Student: The target is the molecular chaperone DnaJ from a Rickettsiales bacterium: MNFLANIFFKHNSAKKQNTKLSRKDALEILGLQEGATKEQIMDSYQKLMKKNHPDLGGSDWITKKLNEARDILLG

The starting nanobody, numbered sequentially along its chain, is: QVQLQESGGGLVQAGGSLRLSCAASGTIGRPNIMGWYRQAPGKEREFVATIGRGGSTSYADSVKGRFTISRDNAKNTVYLQMNSLKPEDTAVYYCAVLVRSITDPVLLYEYWGQGTQVTVSS

In silico complex, binder last:
């Protein structure tokens, strides 16, 4: 997972704004409650990414929000 | 199905203020995240502000201290109060919402408005 985090840091180059989700918003995006374990966070993130990936009819905006939420909660 | 209607854009002198509104209709329940993005001519769309269901907010550095996002949960409406406007704030402003599917909790939907023009003159 460090590889994906490094890619996202690099890929956020042209329109870098300090977008900061709160921890509460990140949990809501992942469908989790306060106190979720790292395993639960990764499990939810993976399920949501599988369902909402642009190649499967999802969108880049949604996947960026999922990545932001994961980074906030695991960072 | 969610539909978004933006309003409140216009022409204003630098230093002035505008308040944008975006009403979401057709939504069952409250959107998870509501927000504002903007796009100036020849530039990519950029983040301005978001507000979560519980009221937590996030802002781009370029607008902190000048813009305030708020939401009226009863009306499913998000607002952007823009003070101390600068010519650099000139853009089409888009409302966006993120909604979780009621029938499939791992499915998310995004909805975008048509945009409202904000023009700040010197």
């Amino acid at each position: 997972m460090n590889f994906l985090a490094n890619i996202f840091f690099k890929h956020n180059s042209a329109k870098k704004q300090n977008t900061k989700l709160s921890r509460k918003d990140a949990l809501e995006i992942l469908g989790l409650q306060e106190g979720a374990t790292k395993e639960q966070i990764m499990d939810s993130y993976q399920k949501l990414m599988k369902k909402n990936h642009p190649d499967l009819g999802g969108s880049d905006w949604i996947t960026k929000k999922l990545n932001e939420a994961r980074d906030i909660l695991l960072g | 199905q969610v539909q978004l209607q933006e309003s409140g854009g216009g022409l204003v002198q630098a230093g002035g203020s505008l308040r944008l509104s975006c009403a979401a209709s057709g939504t069952i329940g409250r959107p998870n995240i509501m927000g504002w993005y903007r796009q100036a001519p020849g530039k990519e769309r950029e983040f301005v502000a978001t507000i979560g269901r519980g009221g937590s907010t996030s802002y781009a550095d370029s607008v902190k201290g000048r813009f305030t996002i708020s939401r009226d949960n009863a009306k499913n409406t998000v607002y952007l109060q823009m003070n101390s406007l600068k010519p650099e704030d000139t853009a089409v402003y888009y409302c966006a919402v993120l909604v979780r599917s009621i029938t499939d909790p791992v499915l998310l939907y995004e909805y975008w408005g048509q945009g409202t023009q904000v023009t700040v003159s010197s």

Tutor: Every structure and outcome here comes from a prediction model, and none is measured experimentally.

Student: What does N32L in CDR1 do?

Tutor: The modelled interaction gets stronger. N32 only grazes target E28, whereas leucine rests against target I29. Pairing two hydrophobic side chains probably outweighs the loss of binder S56's hydrogen bond to target S22. N32L is carried forward.

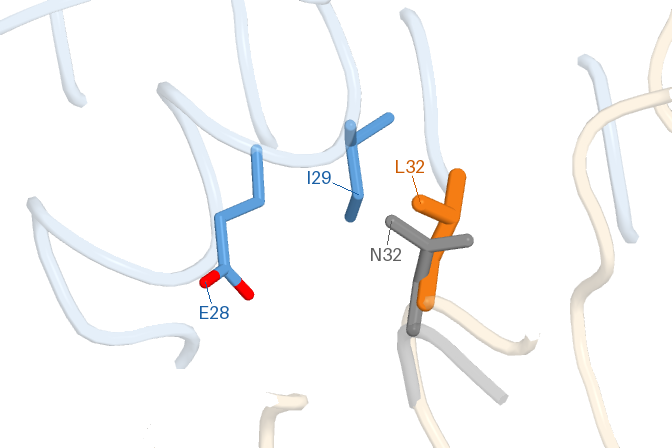
N32L near target E28 and I29, with the old side chain gray, the new one orange and target residues blue. Dashes in these pictures mark polar contacts in a single prediction; some don't hold up in repeat predictions, and the text doesn't count them.

Student: What about S56L in CDR2 with V97K in CDR3?

Tutor: The pair is predicted to be tolerated, without gain, and is not kept. Position 56 trades a hydrogen bond to target D25 for packing on target S22, perhaps an even exchange. Position 97 hardly reaches target W61 either way.

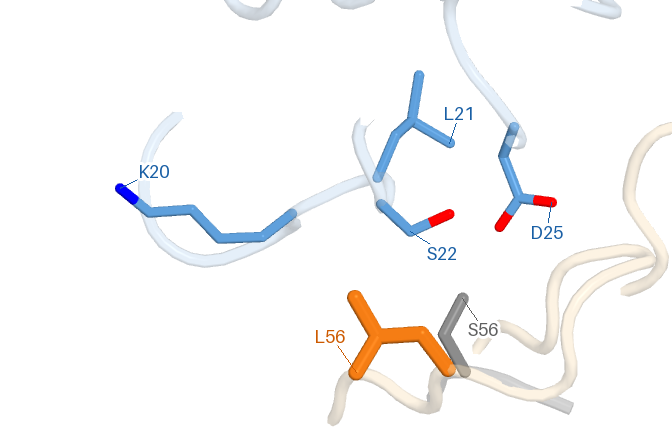
S56L near target S22 and D25, with the old binder laid onto the new pose.

Student: And Y109V in CDR3?

Tutor: It is far inferior by the score. Y109 only brushes target I62, yet with valine the model cannot place the binder reliably. The contacts don't explain this, though the ring may support the loop's shape.

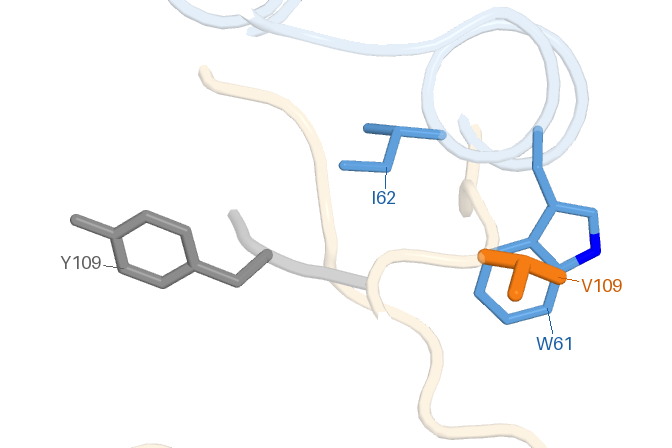
Y109V near target W61 and I62, with the variant laid onto the earlier pose.

Student: How do R100V and L107N, both in CDR3, fare together?

Tutor: This variant is expected to be a much weaker binder. R100 hydrogen-bonds to the backbone of target E28 and I29, while the short, nonpolar valine makes no lasting contact. Position 107 still lies against target K51, and binder D61 gains a hydrogen bond to target N18. Losing arginine is the likelier cause, but neither mutation is isolated.

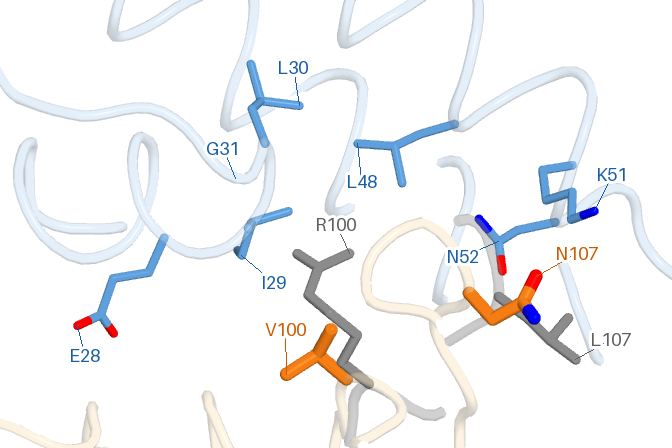
R100V and L107N with target E28, I29, K51 and N52.

Student: What happens with L108F in CDR3?

Tutor: The modelled interaction gets weaker. Leucine nestles among target L48, N52, I62 and L66, and its backbone hydrogen-bonds to N52. Phenylalanine keeps that bond and the I62 and L66 contacts, but trades packing on L48 and N52 for target I29. The ring seems to fit less well, despite new contacts from binder S58 and V106.

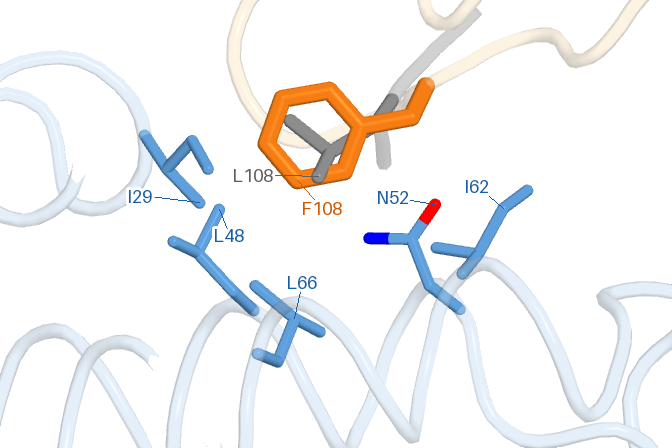
L108F among target I29, L48, N52, I62 and L66.

Student: Suppose CDR3 takes L98Y and E110Y.

Tutor: That is predicted to be severely damaging, and no dependable pose emerges. L98 ordinarily packs against target I29 and W61, while E110 hydrogen-bonds to target S59 and lies along W61 and I62. Two bulky rings may crowd this surface, but either mutation could be responsible.

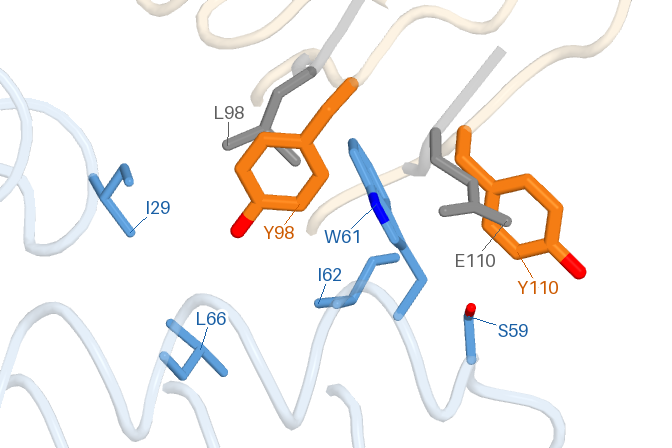
L98Y and E110Y near target I29, S59, W61 and I62.

Student: What about L107F?

Tutor: It is about level by the score. Both side chains lean on target K51, though binder D104 loses its salt bridge to that lysine. The ring brings no net benefit, so the best design so far still carries only N32L.

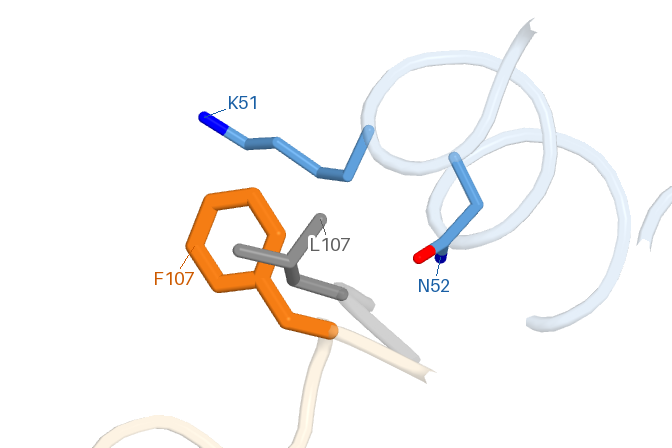
L107F beside target K51 and N52.

Student: And S58R in CDR2?

Tutor: Predicted binding stays about the same, so it is not kept. Serine skims target K20 and L21, whereas arginine packs along T19, K20 and L21 and hydrogen-bonds to K20's backbone. These target residues lie in a loop, whose flexibility may make extra contacts worth little.

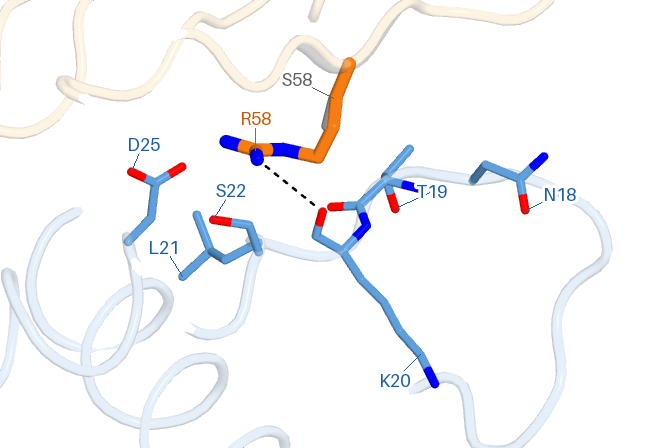
S58R along target T19, K20 and L21, with the old binder laid onto the new pose.

Student: How does L108N do?

Tutor: It is expected to be a far weaker binder. Leucine's seat among target L48, N52, I62 and L66 gives way to an uncertain pose. Asparagine is similar in size but polar, which suggests this pocket needs a hydrophobic occupant.

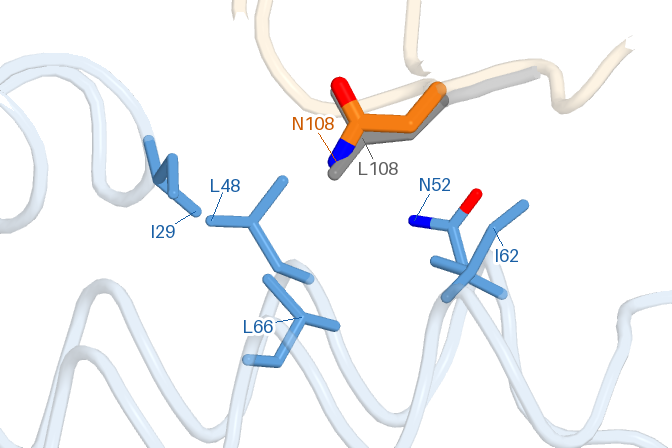
L108N with target L48, N52, I62 and L66.

Student: And L108Q?

Tutor: The modelled interaction again gets much weaker. Glutamine retains the backbone bond to target N52 and the contact with I62, and adds a hydrogen bond to target I29's backbone. However, packing on L48, N52 and L66 disappears, and the new bond apparently cannot replace it.

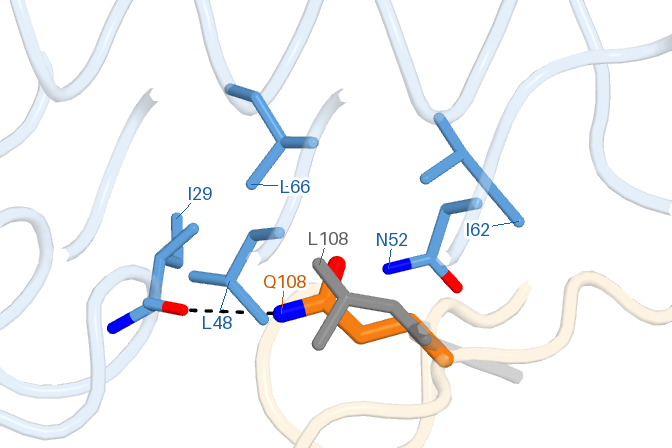
L108Q with target I29, L48, N52, I62 and L66.

Student: What does G52A in CDR2 change?

Tutor: It is predicted to be advantageous. Glycine scarcely meets target D25, but alanine's methyl group packs against it. Binder S56 gains contact with target L21 and a backbone hydrogen bond to D25, and binder I33 reaches target K65, although binder W112 loses contact with target W61. The methyl may fill a gap and settle the loop. G52A joins N32L in the best design so far.

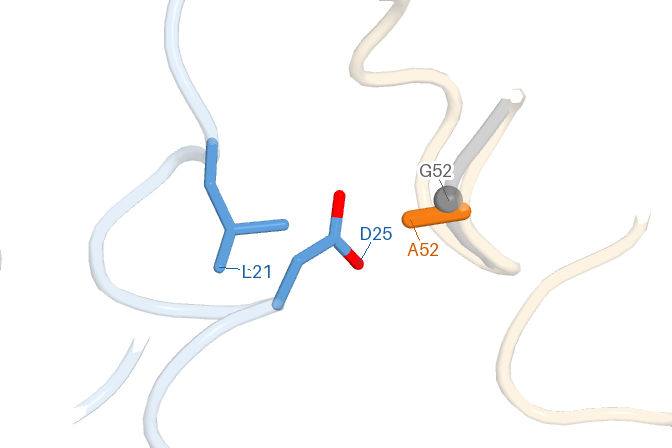
G52A near target L21 and D25, with the old binder laid onto the new pose.

Student: And T57V, also in CDR2?

Tutor: It is predicted to be neutral and is not kept. Valine gives up threonine's side-chain hydrogen bond to target T19, retains the backbone bonds to it, and adds packing on target K16. The hydroxyl therefore seems dispensable.

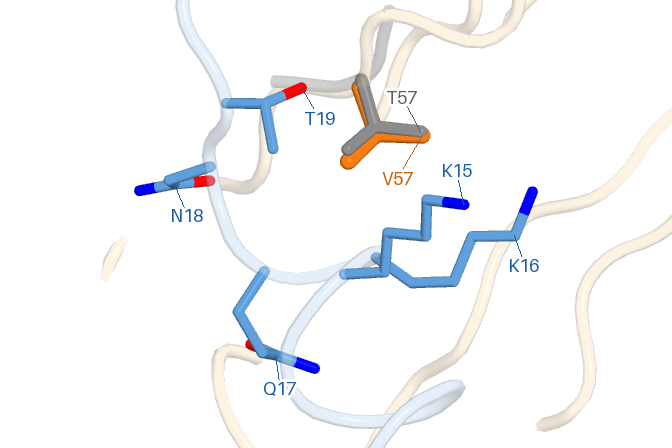
T57V near target K16 and T19.

Student: What about G54L in CDR2 with L107Q in CDR3?

Tutor: This variant is superior by the score. Position 54 keeps its backbone hydrogen bond to target D25, and leucine adds packing on K24 and D25. At 107, leucine makes only glancing contact with target K51 and N52 in the best design so far, while glutamine lies along K51 and hydrogen-bonds to N52, suiting that polar surface. Either mutation could supply the gain, and both are carried forward.

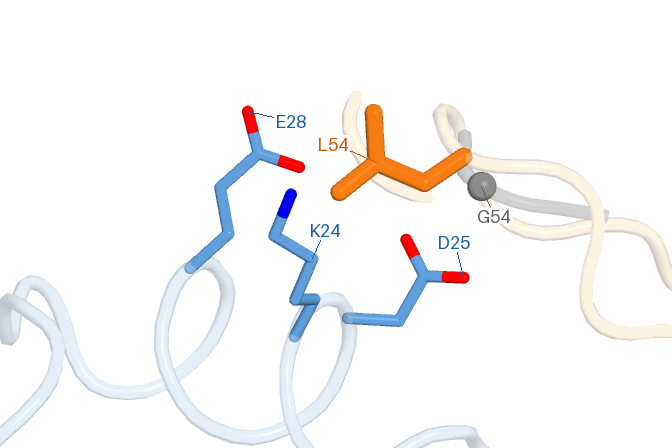
G54L near target K24, D25 and E28.

Student: How does S56Y fare?

Tutor: It is expected to be a weaker binder. Serine now packs on target L21 and D25 and forms a web of hydrogen bonds with S22 and D25. Tyrosine merely rests on S22, probably too large for that arrangement. Binder S58 gains a bond to target K20's backbone, while binder K64 loses contact with target Q17.

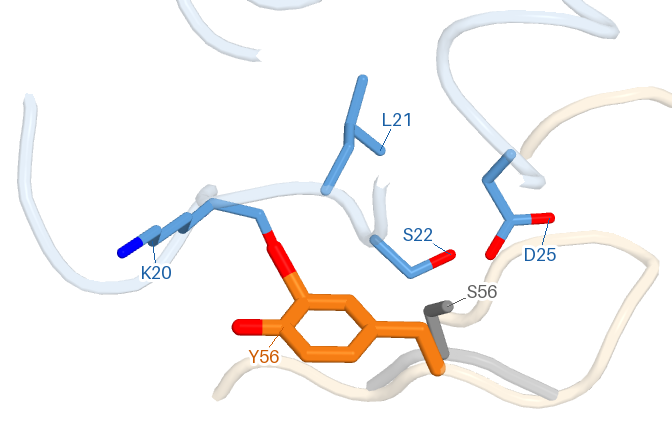
S56Y near target L21, S22 and D25, with the old binder laid onto the new pose.

Student: And S56P?

Tutor: It is inferior by the score. Proline lacks both a hydroxyl and a backbone NH, and only packing on target S22 remains. Binder K64 also stops packing on target N18. The earlier variant containing S56L may have been tolerated because serine had fewer bonds to lose then, or because V97K compensated.

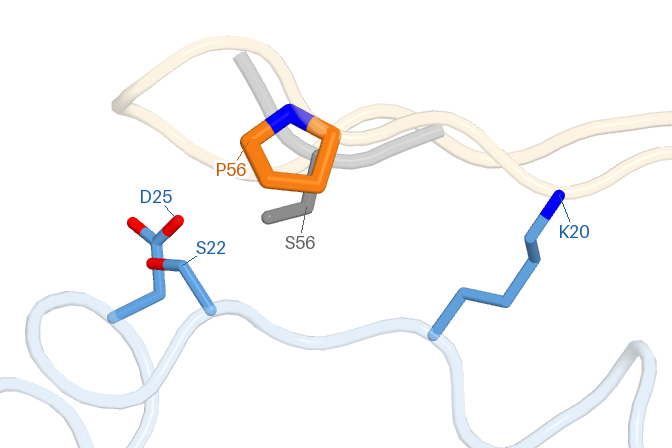
S56P near target S22 and D25, with the old binder laid onto the new pose.

Student: What does E110Y do alone?

Tutor: It is predicted to be highly damaging. Tyrosine still touches target I62 but loses glutamate's hydrogen bond to target S59 and its packing on W61, which binder I33 now contacts. This mutation could account for the earlier paired result, leaving L98Y's own effect unknown.

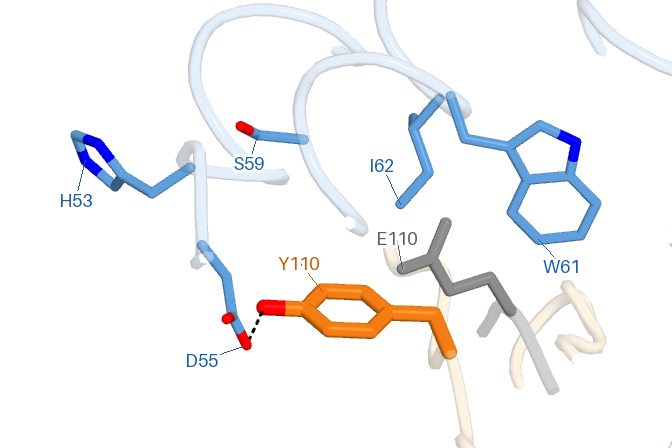
E110Y near target S59, W61 and I62.

Student: And Y59S in the binder's CDR2?

Tutor: The modelled interaction is essentially unchanged, so tyrosine stays. Both residues are barely within reach of target N18, and binder K64's lost contact with target Q17 seems to cost little.

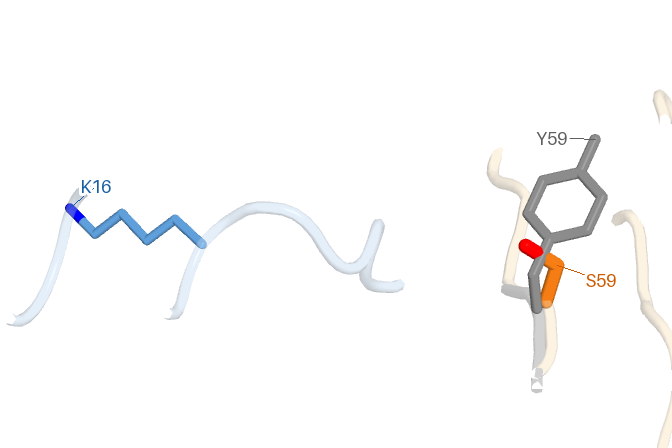
Y59S with target K16.

Student: Which design is best overall?

Tutor: The one with N32L, G52A, G54L and L107Q. It has a confidently modelled interface and is expected to be a much stronger binder than the starting nanobody. Its sequence is: QVQLQESGGGLVQAGGSLRLSCAASGTIGRPLIMGWYRQAPGKEREFVATIARLGSTSYADSVKGRFTISRDNAKNTVYLQMNSLKPEDTAVYYCAVLVRSITDPVQLYEYWGQGTQVTVSS

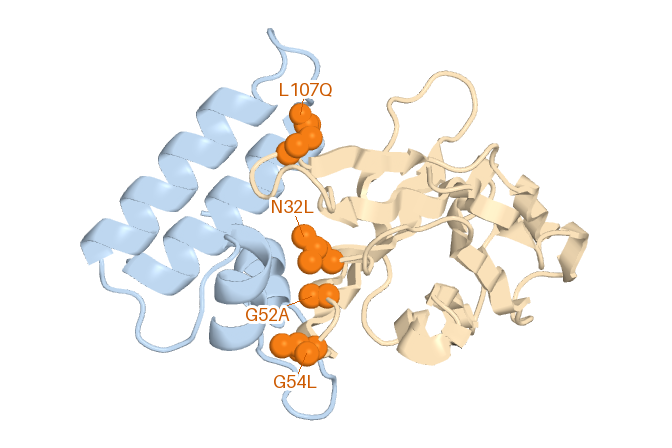
The final complex, with the target pale blue, the binder pale orange and the mutated side chains as orange spheres.

Student: So what does this target want from a binder?

Tutor: The predictions favor a CDR3 anchored on the target's helices, with leucine at 108 in the pocket of target L48, I62 and L66, and glutamate at 110 reaching target S59. They also favor keeping Y109 and probably R100. Binder Y37, A96, L98 and W112 surround target W61, though none is changed alone.

Around target K24, D25 and I29, they favor added nonpolar contact from L32, A52 and possibly L54, with a small hydrogen-bonding serine at 56. Glutamine at 107 suits target K51 and N52, although its benefit is not separated from L54's.

They disfavor polar amides or phenylalanine at 108, valine at 109, tyrosine at 110, and tyrosine or proline at 56. The mutations at binder positions 57 to 59, facing the target's N-terminal loop, make little predicted difference even when they add contacts.